Designing a minibinder against a cyclic nucleotide-binding protein

A single tryptophan stands out among the phenylalanines, small alanines and scattered charges of a helical surface on our target, a cyclic nucleotide-binding domain-containing protein from Burkholderiales. All structures and binding outcomes here are computed predictions, not measurements.

Target sequence: MNVQQLAQAIGALEAQDALPCKLTADEWKAIAPYLSVRFLRAGEPLMHEGDSDRELFILADGELEVRAQGHVLATIKPGSVVGEGTFFSGQPRSATVVPSQAGVAWGLKWDRFNALANKQPRLAVDLIKGLAAVLAIRMREAVLVGHFS

Starting minibinder, 66 residues: MSIEEEADEVFDFLKYLADEIGLSSDEEFEEYEKEFKKAMENGDEVEAIFVLNKVIEFLLRNFLRR

A model of the two together, with the target as the first chain:
């Protein structure tokens, strides 16, 4: 599986909160060695509430459900990210994330991000810029929900 | 655009987000702002990137629960 599927999912605008990285194909190729591919099966969790592994995932294909306290809290579409909280904080995961169908995600471990930042700092800044934009989208959604509740 | 200019843009955007939720005068945020400015003064690009990560974590912790 090559990184082109991930780049295409990000560019397709399928998810409202898709990671908005405007990286060239060559830049994605430079990032790819820092990523690991994860093949997803429906019903097999990608991460469990309480896990402490510092890894975020970007969904390239399929669909994920974020579940906590017996509820589905969110659905993740291709191009969007999950697991960023534990990635940045090192705190235990607050939710279980389960594929609703077969798919592909690309994982970025915290240590691999540190290596990227040391060797390719411009690309690391570009990724952080995209993650900040996702944060902004998700913050705005939370405010709008609060205003209409 | 240089790495310094781009990092400054990202920090300014994160500060704008902090302002939106009333956290830009929080003591922890102000400490990260000082750390970022010091890293930029020293030309320490890697440290500046890690401070940006601290600010993102701060915002996630105080706004997003997941």
């Amino acid at each position: 599986m090559n990184v082109q599927q991930l780049a295409q999912a990000i560019g397709a605008l399928e998810a409202q909160d898709a990671l908005p990285c405007k990286l060239t194909a060559d830049e994605w190729k430079a990032i790819a060695p820092y990523l690991s591919v994860r093949f997803l099966r429906a019903g097999e969790p990608l991460m469990h509430e309480g896990d402490s592994d510092r890894e975020l995932f970007i969904l390239a294909d399929g669909e994920l459900e974020v579940r906590a306290q017996g509820h589905v809290l969110a659905t993740i579409k291709p191009g969007s990210v999950v697991g960023e909280g534990t990635f940045f904080s090192g705190q235990p995961r607050s939710a279980t994330v389960v594929p609703s169908q077969a798919g592909v995600a690309w994982g970025l471990k915290w240590d691999r991000f540190n290596a990227l930042a040391n060797k390719q700092p411009r690309l690391a800044v570009d990724l952080i810029k995209g993650l900040a934009a996702v944060l902004a989208i998700r913050m705005r959604e939370a405010v709008l929900v609060g205003h209409f509740s | 655009m240089s790495i310094e200019e781009e990092a400054d843009e990202v920090f300014d955007f994160l500060k704008y987000l902090a302002d939106e939720i009333g956290l830009s005068s929080d003591e922890e945020f102000e400490e990260y702002e000082k750390e970022f400015k010091k890293a930029m003064e020293n030309g320490d690009e890697v440290e500046a990137i890690f401070v940006l990560n601290k600010v993102i974590e701060f915002l996630l912790r105080n706004f997003l629960r997941r």

Each round makes one or more swaps in the binder, always starting from the best design so far and judged against it.

Round 1 makes I56M in the binder's third helix. The starting design has no reliable modelled placement on the target, so the isoleucine has no contacts to assign. Predicted binding improves greatly, and the swap is kept. The methionine lies against target F88, L131, A132 and L135. Its longer, unbranched side chain probably fits this hydrophobic patch in a way that stiff, branched isoleucine cannot.

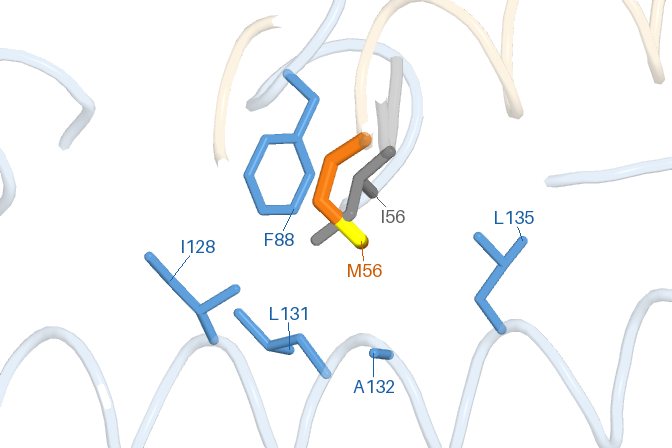
I56M, with the old side chain in gray, the new in orange, and target F88, I128, L131, A132 and L135 in blue. Throughout, dashed lines are the polar contacts of just the one model drawn; the text counts only contacts that most of the models share.

Round 2 makes F13L in the first helix, where the phenylalanine rests on target A132, A133 and A136. The computed verdict is an improvement, and F13L is carried forward. The leucine touches only A132, while binder L17 gains contact with target L135 and M139. A less bulky residue may let the helix settle more comfortably over the alanines.

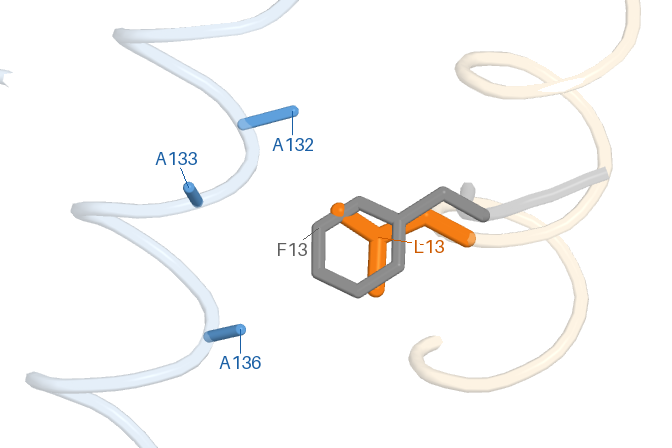
F13L beside target A132, A133 and A136.

Round 3 makes L14S, replacing a leucine that only grazes target A132. The probable effect on binding is a large impairment, so leucine stays. Serine holds no lasting target contact. Losing so light a touch hardly explains the drop; the leucine may support the binder's own core.

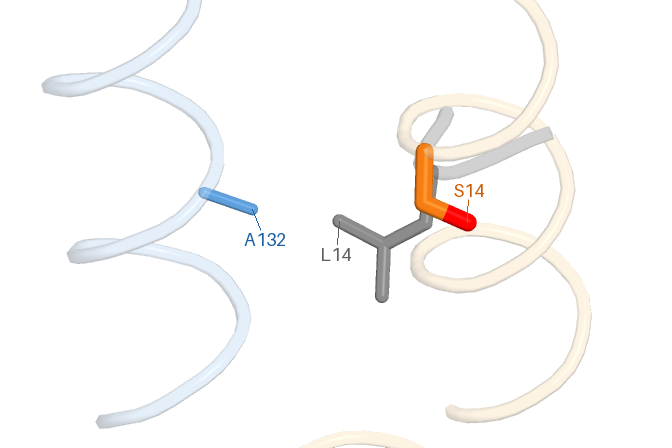
L14S near target A132.

Round 4 makes F50M in the third helix, where the ring leans on target N114. Carrying it, the binder is predicted to bind about as well as the best design so far, which is unchanged. Methionine brushes target N114 and A117, and binder E6 settles against target K129. The ring itself seems dispensable.

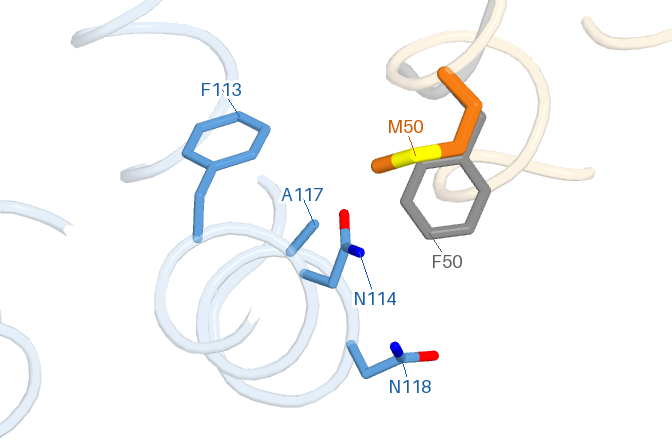
F50M with target F113, N114, A117 and N118.

Round 5 makes E6D/M56Q. In the first helix, binder E6 forms salt bridges with target R122 and K129, close to the like-charged D126; binder M56 covers the hydrophobic patch. The variant loses predicted affinity and is dropped. Aspartate keeps both bridges and touches target V125, while glutamine retains target F88 and A132 but loses L131 and L135. A polar amide among greasy residues is a plausible cost, though neither swap is tested alone.

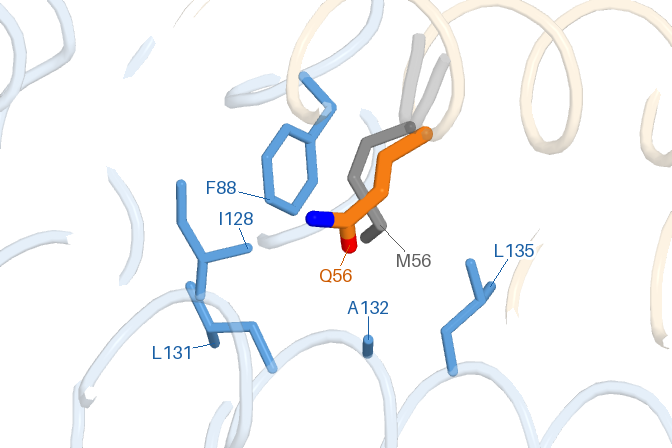
M56Q among target F88, I128, L131, A132 and L135.

Round 6 makes L13A, trimming the leucine that sits on target A132. Modelled binding deteriorates sharply, and L13 stays. Alanine has no stable target contact, and binder I21 loses target M139, although binder E20 gains a salt bridge to target R140. Because the target's alanines are so short, the binder probably has to supply the reach.

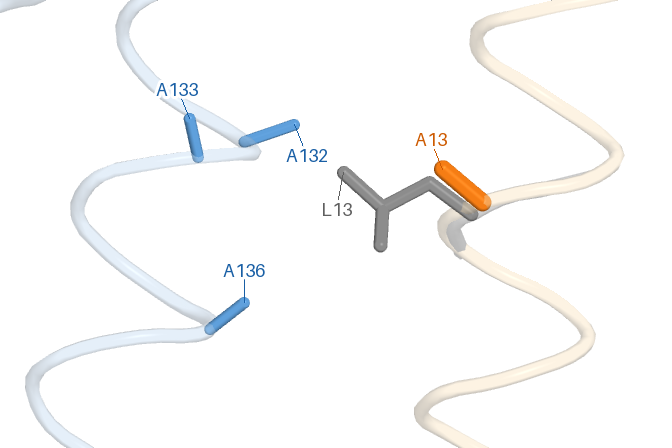
L13A opposite target A132, A133 and A136.

Round 7 makes M1K/L13R/V46F. Binder M1, in the opening loop, has a backbone hydrogen bond to target R122; L13 meets target A132, and V46, in the third helix, meets target N118. The predicted verdict is much worse binding, and all three are discarded. The binder no longer docks convincingly. Arginine facing alanines or crowding by the new ring could be responsible, but the causes cannot be separated.

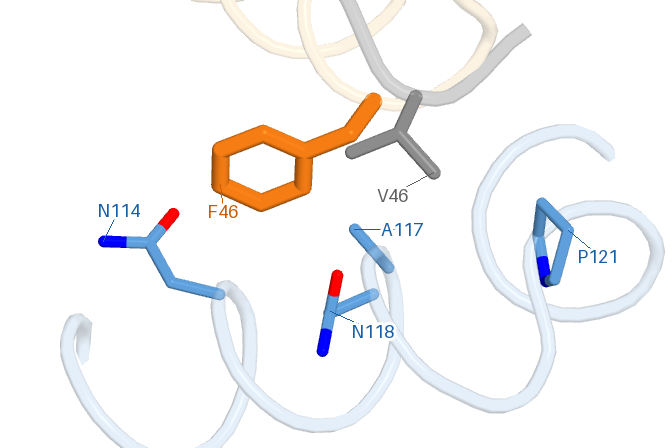
V46F with target N114, A117, N118 and P121.

Round 8 makes E57R, reversing the charge of a third-helix residue that lies against target F88 and S89. For binding this is a probable wash, and glutamate stays. Arginine touches the same pair, suggesting that the sign of the charge matters little here.

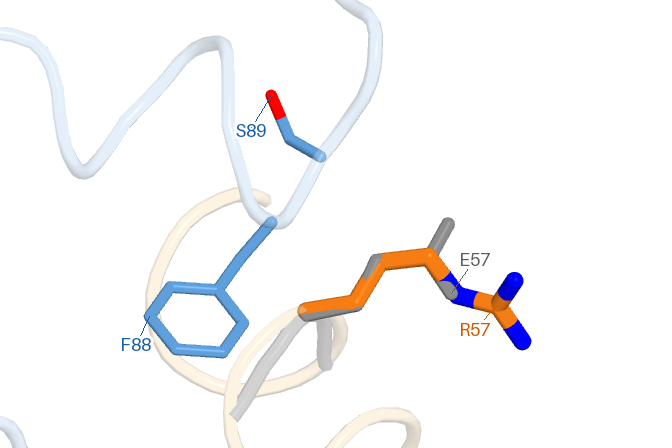
E57R beside target F88 and S89.

Round 9 makes E57M, removing the charge from that same neighbour of target F88 and S89. With it, the binder is expected to bind more weakly than the best design so far, so it is set aside. Methionine also touches both, so contacts do not explain the loss. Perhaps the position is partly exposed to water and suits either charge better than a hydrophobic group.

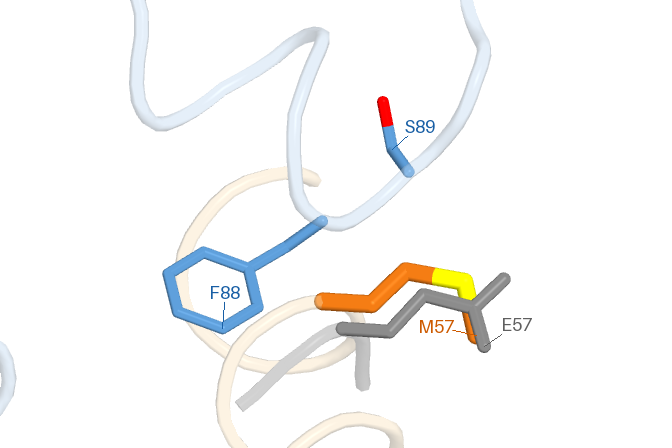
E57M beside target F88 and S89.

Round 10 makes I3L/E45K. Binder I3, early in the first helix, nestles against target P121, R122 and V125, while E45 in the third helix just reaches target P121. The variant loses a great deal of predicted affinity and is dropped. Leucine keeps the isoleucine's partners, and lysine has no persistent target contact. Farther off, binder N53 gains target F88 and binder F63 loses target F148, hinting at a shifted fit.

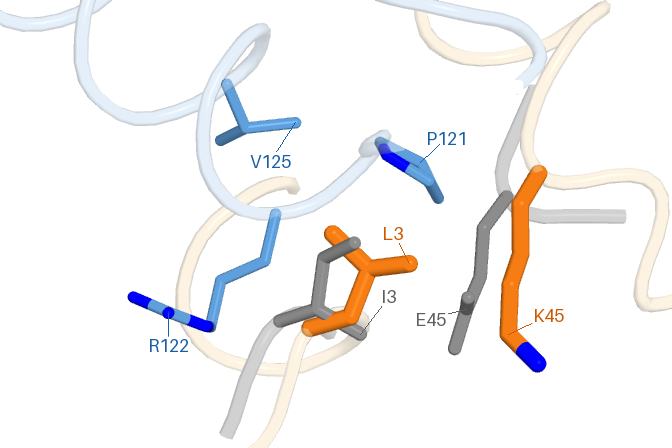
I3L/E45K with target P121, R122 and V125.

Round 11 makes I3L/R65N, pairing the same swap at target P121, R122 and V125 with a change to a third-helix arginine that has no regular target partner. Computed binding remains comparable, and neither is adopted. Leucine again preserves the contacts, and asparagine finds none. Since I3L is tolerated here, E45K is the likelier cause of the previous loss, possibly because it adds positive charge in the neighbourhood of target R122.

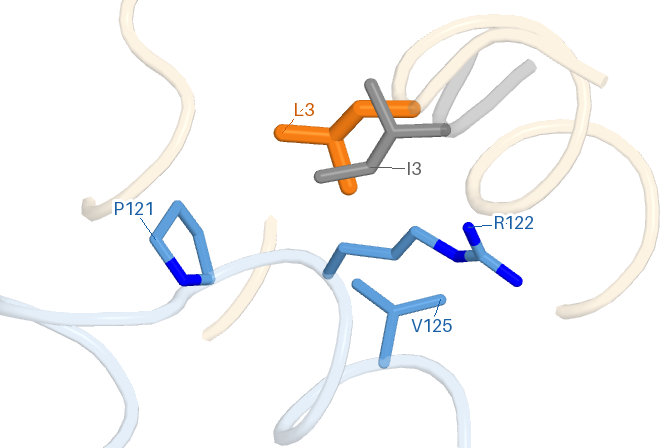
I3L against target P121, R122 and V125.

Round 12 makes E41K in the second helix, at a glutamate with no sustained target contact. The verdict on predicted binding is steady, and the swap is not kept. Lysine also stays clear of the target, which probably explains why this charge reversal is tolerated.

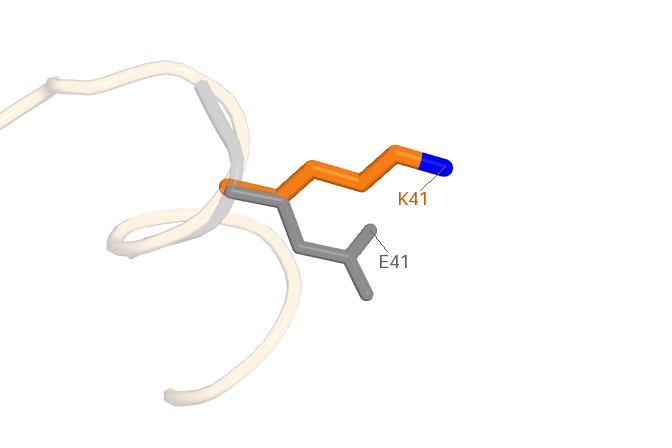
E41K, with no target residue near enough to be drawn.

Round 13 makes V10L/L17K/M56I. In the first helix, V10 touches target K129 and L17 covers target L135, A136 and M139; binder M56 occupies the patch by target F88. A severe impairment of binding is predicted, and the set is rejected. No dependable placement remains. Restoring isoleucine plausibly undoes the gain of round 1, though lysine on a hydrophobic surface, or V10L, may contribute.

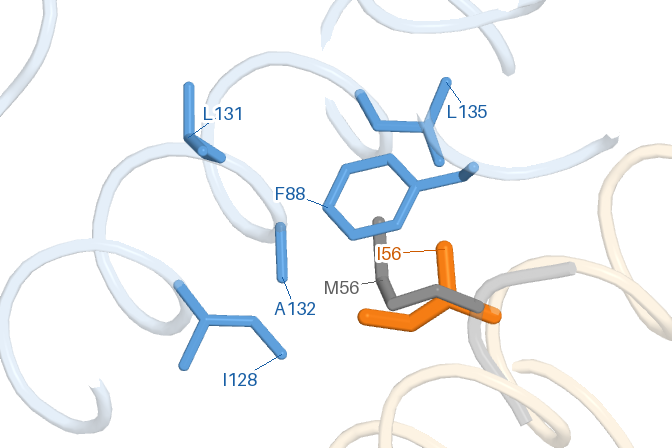
M56I among target F88, I128, L131, A132 and L135.

Round 14 makes L13W/E57H/L64Q. Binder L13 contacts target A132, binder E57 contacts target F88 and S89, and L64, late in the third helix, has no consistent target partner. This binder is predicted to be far weaker than the best design so far and is discarded. Its position on the target becomes uncertain. Tryptophan may be too large where leucine already outperforms phenylalanine, but the other swaps cannot be cleared.

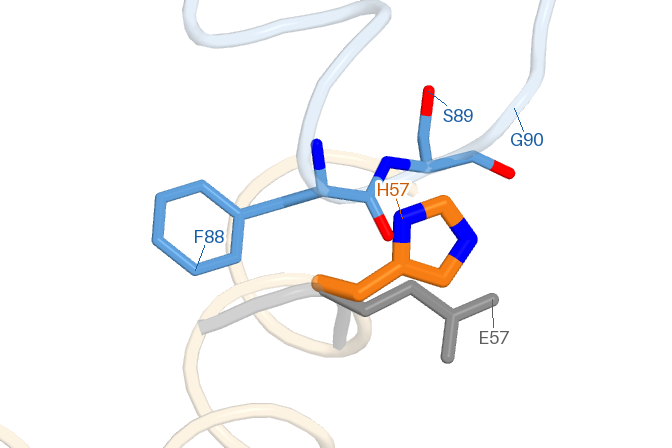
E57H near target F88, S89 and G90, with the variant overlaid on the earlier design's pose.

Round 15 makes I21E, late in the first helix, where isoleucine touches target M139. The variant roughly keeps its predicted affinity and is not taken forward. Glutamate still touches M139, perhaps using its methylene groups while its charge faces water.

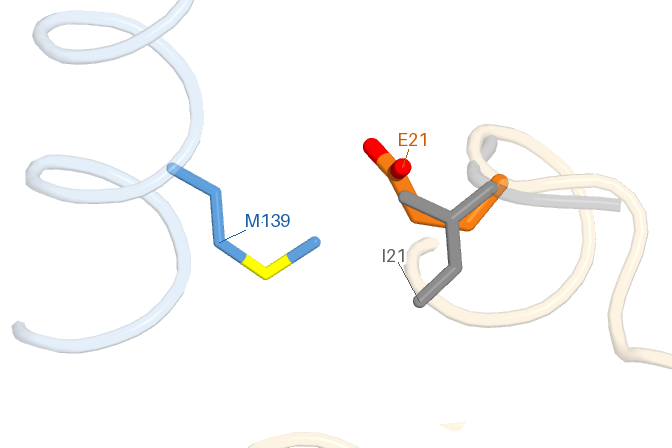
I21E beside target M139.

Round 16 makes L13F/L17Y/L64V. Binder L13 and L17 together cover target A132, L135, A136 and M139, while binder L64 has no lasting target contact. Predicted binding deteriorates greatly, and the leucines stay. There is no trustworthy complex from which to read contacts. Two aromatic rings may crowd this face, consistent with round 2, although no swap is isolated here.

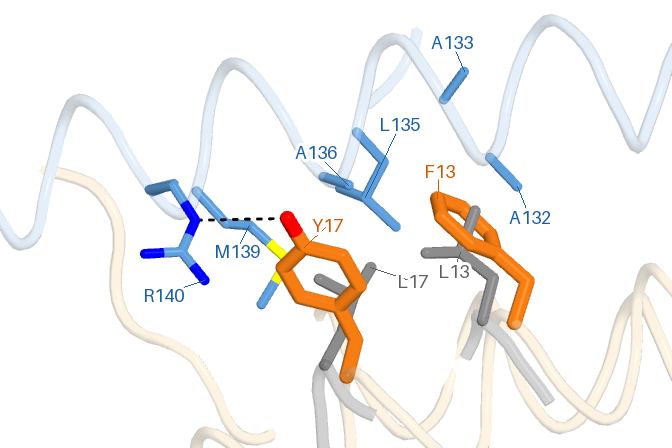
L13F/L17Y with target A132, A133, L135, A136, M139 and R140.

Round 17 makes E6D/L17T/I49F. Binder E6 bridges to target R122 and K129, L17 covers target L135, A136 and M139, and I49 in the third helix meets target F113, A117, P121, V125 and I128. The computed verdict is improved binding, and all three are carried forward. Aspartate keeps both bridges, threonine retains only M139, and phenylalanine exchanges P121 and V125 for target A124. Binder L13 spreads onto target A133 and A136 and binder E20 bridges to target R140, while binder I21, V46 and L59 lose contacts. The smaller residues may let the first helix sit closer, but the credit belongs to the set.

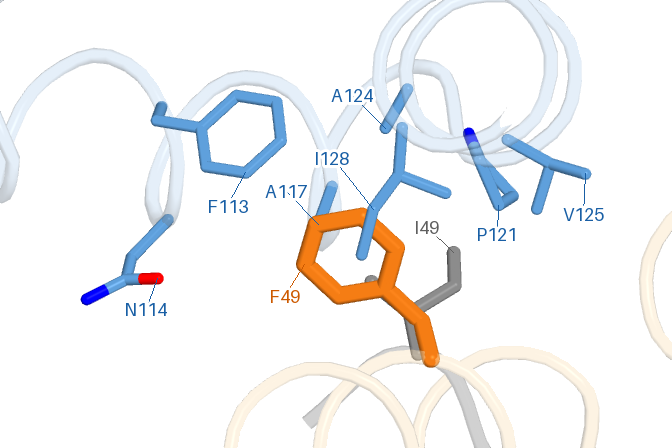
I49F among target F113, A117, P121, A124, V125 and I128.

Round 18 makes F49I/N53T. Binder F49 lies against target F113, A117, A124 and I128; a turn along the helix, N53 touches the site's tryptophan, target W110. The result is a probable improvement in binding, and both are kept. Isoleucine meets target F113, P121 and V125, and threonine reaches target F88, W110, F113 and I128. Binder V46 regains target N118, and binder F50 gains target A117. Threonine's methyl group plausibly suits this aromatic cluster better than an amide, although the return to isoleucine may also help.

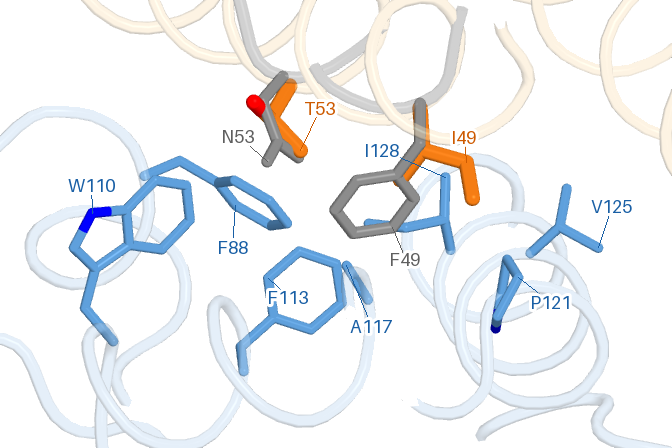
F49I/N53T with target F88, W110, F113, P121, V125 and I128.

Round 19 makes V10I, enlarging the valine that rests on target K129. Carrying it, the binder is predicted to be little different from the best design so far, so valine stays. Isoleucine reaches target I128 as well as K129, a reminder that an added contact need not bring a gain.

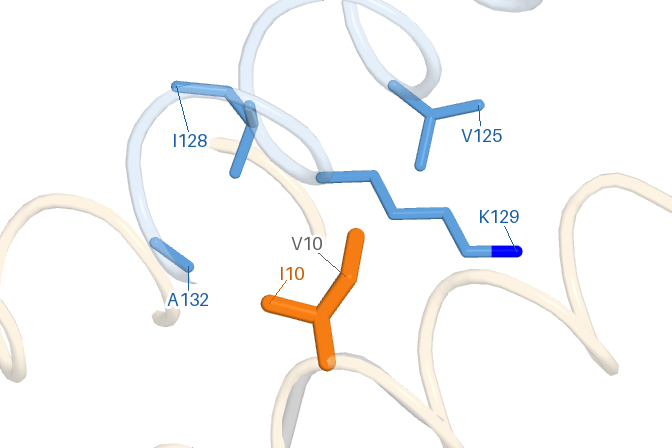
V10I near target V125, I128, K129 and A132.

The best design overall comes from round 18. It carries E6D/F13L/L17T/N53T/I56M, has a confidently modelled interface, and is predicted to bind far better than the start.

Final sequence: MSIEEDADEVFDLLKYTADEIGLSSDEEFEEYEKEFKKAMENGDEVEAIFVLTKVMEFLLRNFLRR

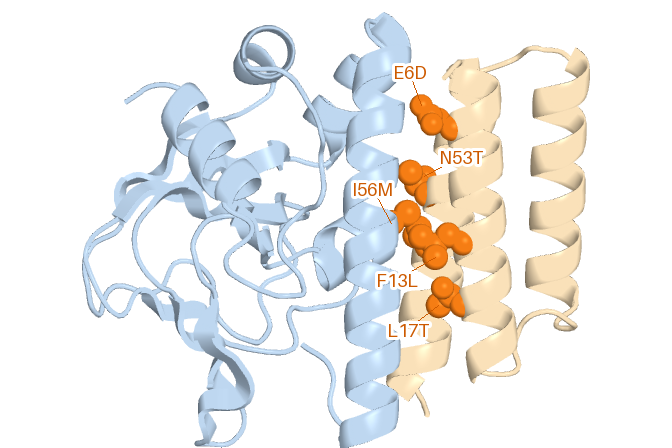
The whole final complex, with the target in pale blue, the binder in pale orange, and side chains that differ from the start as orange spheres.

The predictions favor a binder that lays two helices on this target, with mostly medium-sized, nonpolar side chains at the centre. The clearest preference is methionine at binder position 56, reaching target F88, I128, L131, A132 and L135. Binder position 13 favors leucine over both phenylalanine and alanine against the target's alanines, and leucine at 14 matters despite its modest contact. Threonines at binder 17, against target M139, and 53, against the aromatic cluster around target W110, belong to favored combinations, as does isoleucine at 49, though none is tested alone.

Around that centre, the modelled interface pairs binder D6 with target R122 and K129, and binder E9 with K129, while hydrophobic binder L59, L60 and F63 cover target M139. Binder position 57 accepts glutamate or arginine but does worse with methionine, and positions 3, 10, 21 and 50 allow some variation. The predictions argue against isoleucine at 56 and serine at 14. Less directly, since these swaps come in company, they also argue against glutamine at 56, arginine or tryptophan at 13, lysine or tyrosine at 17, and lysine at 45.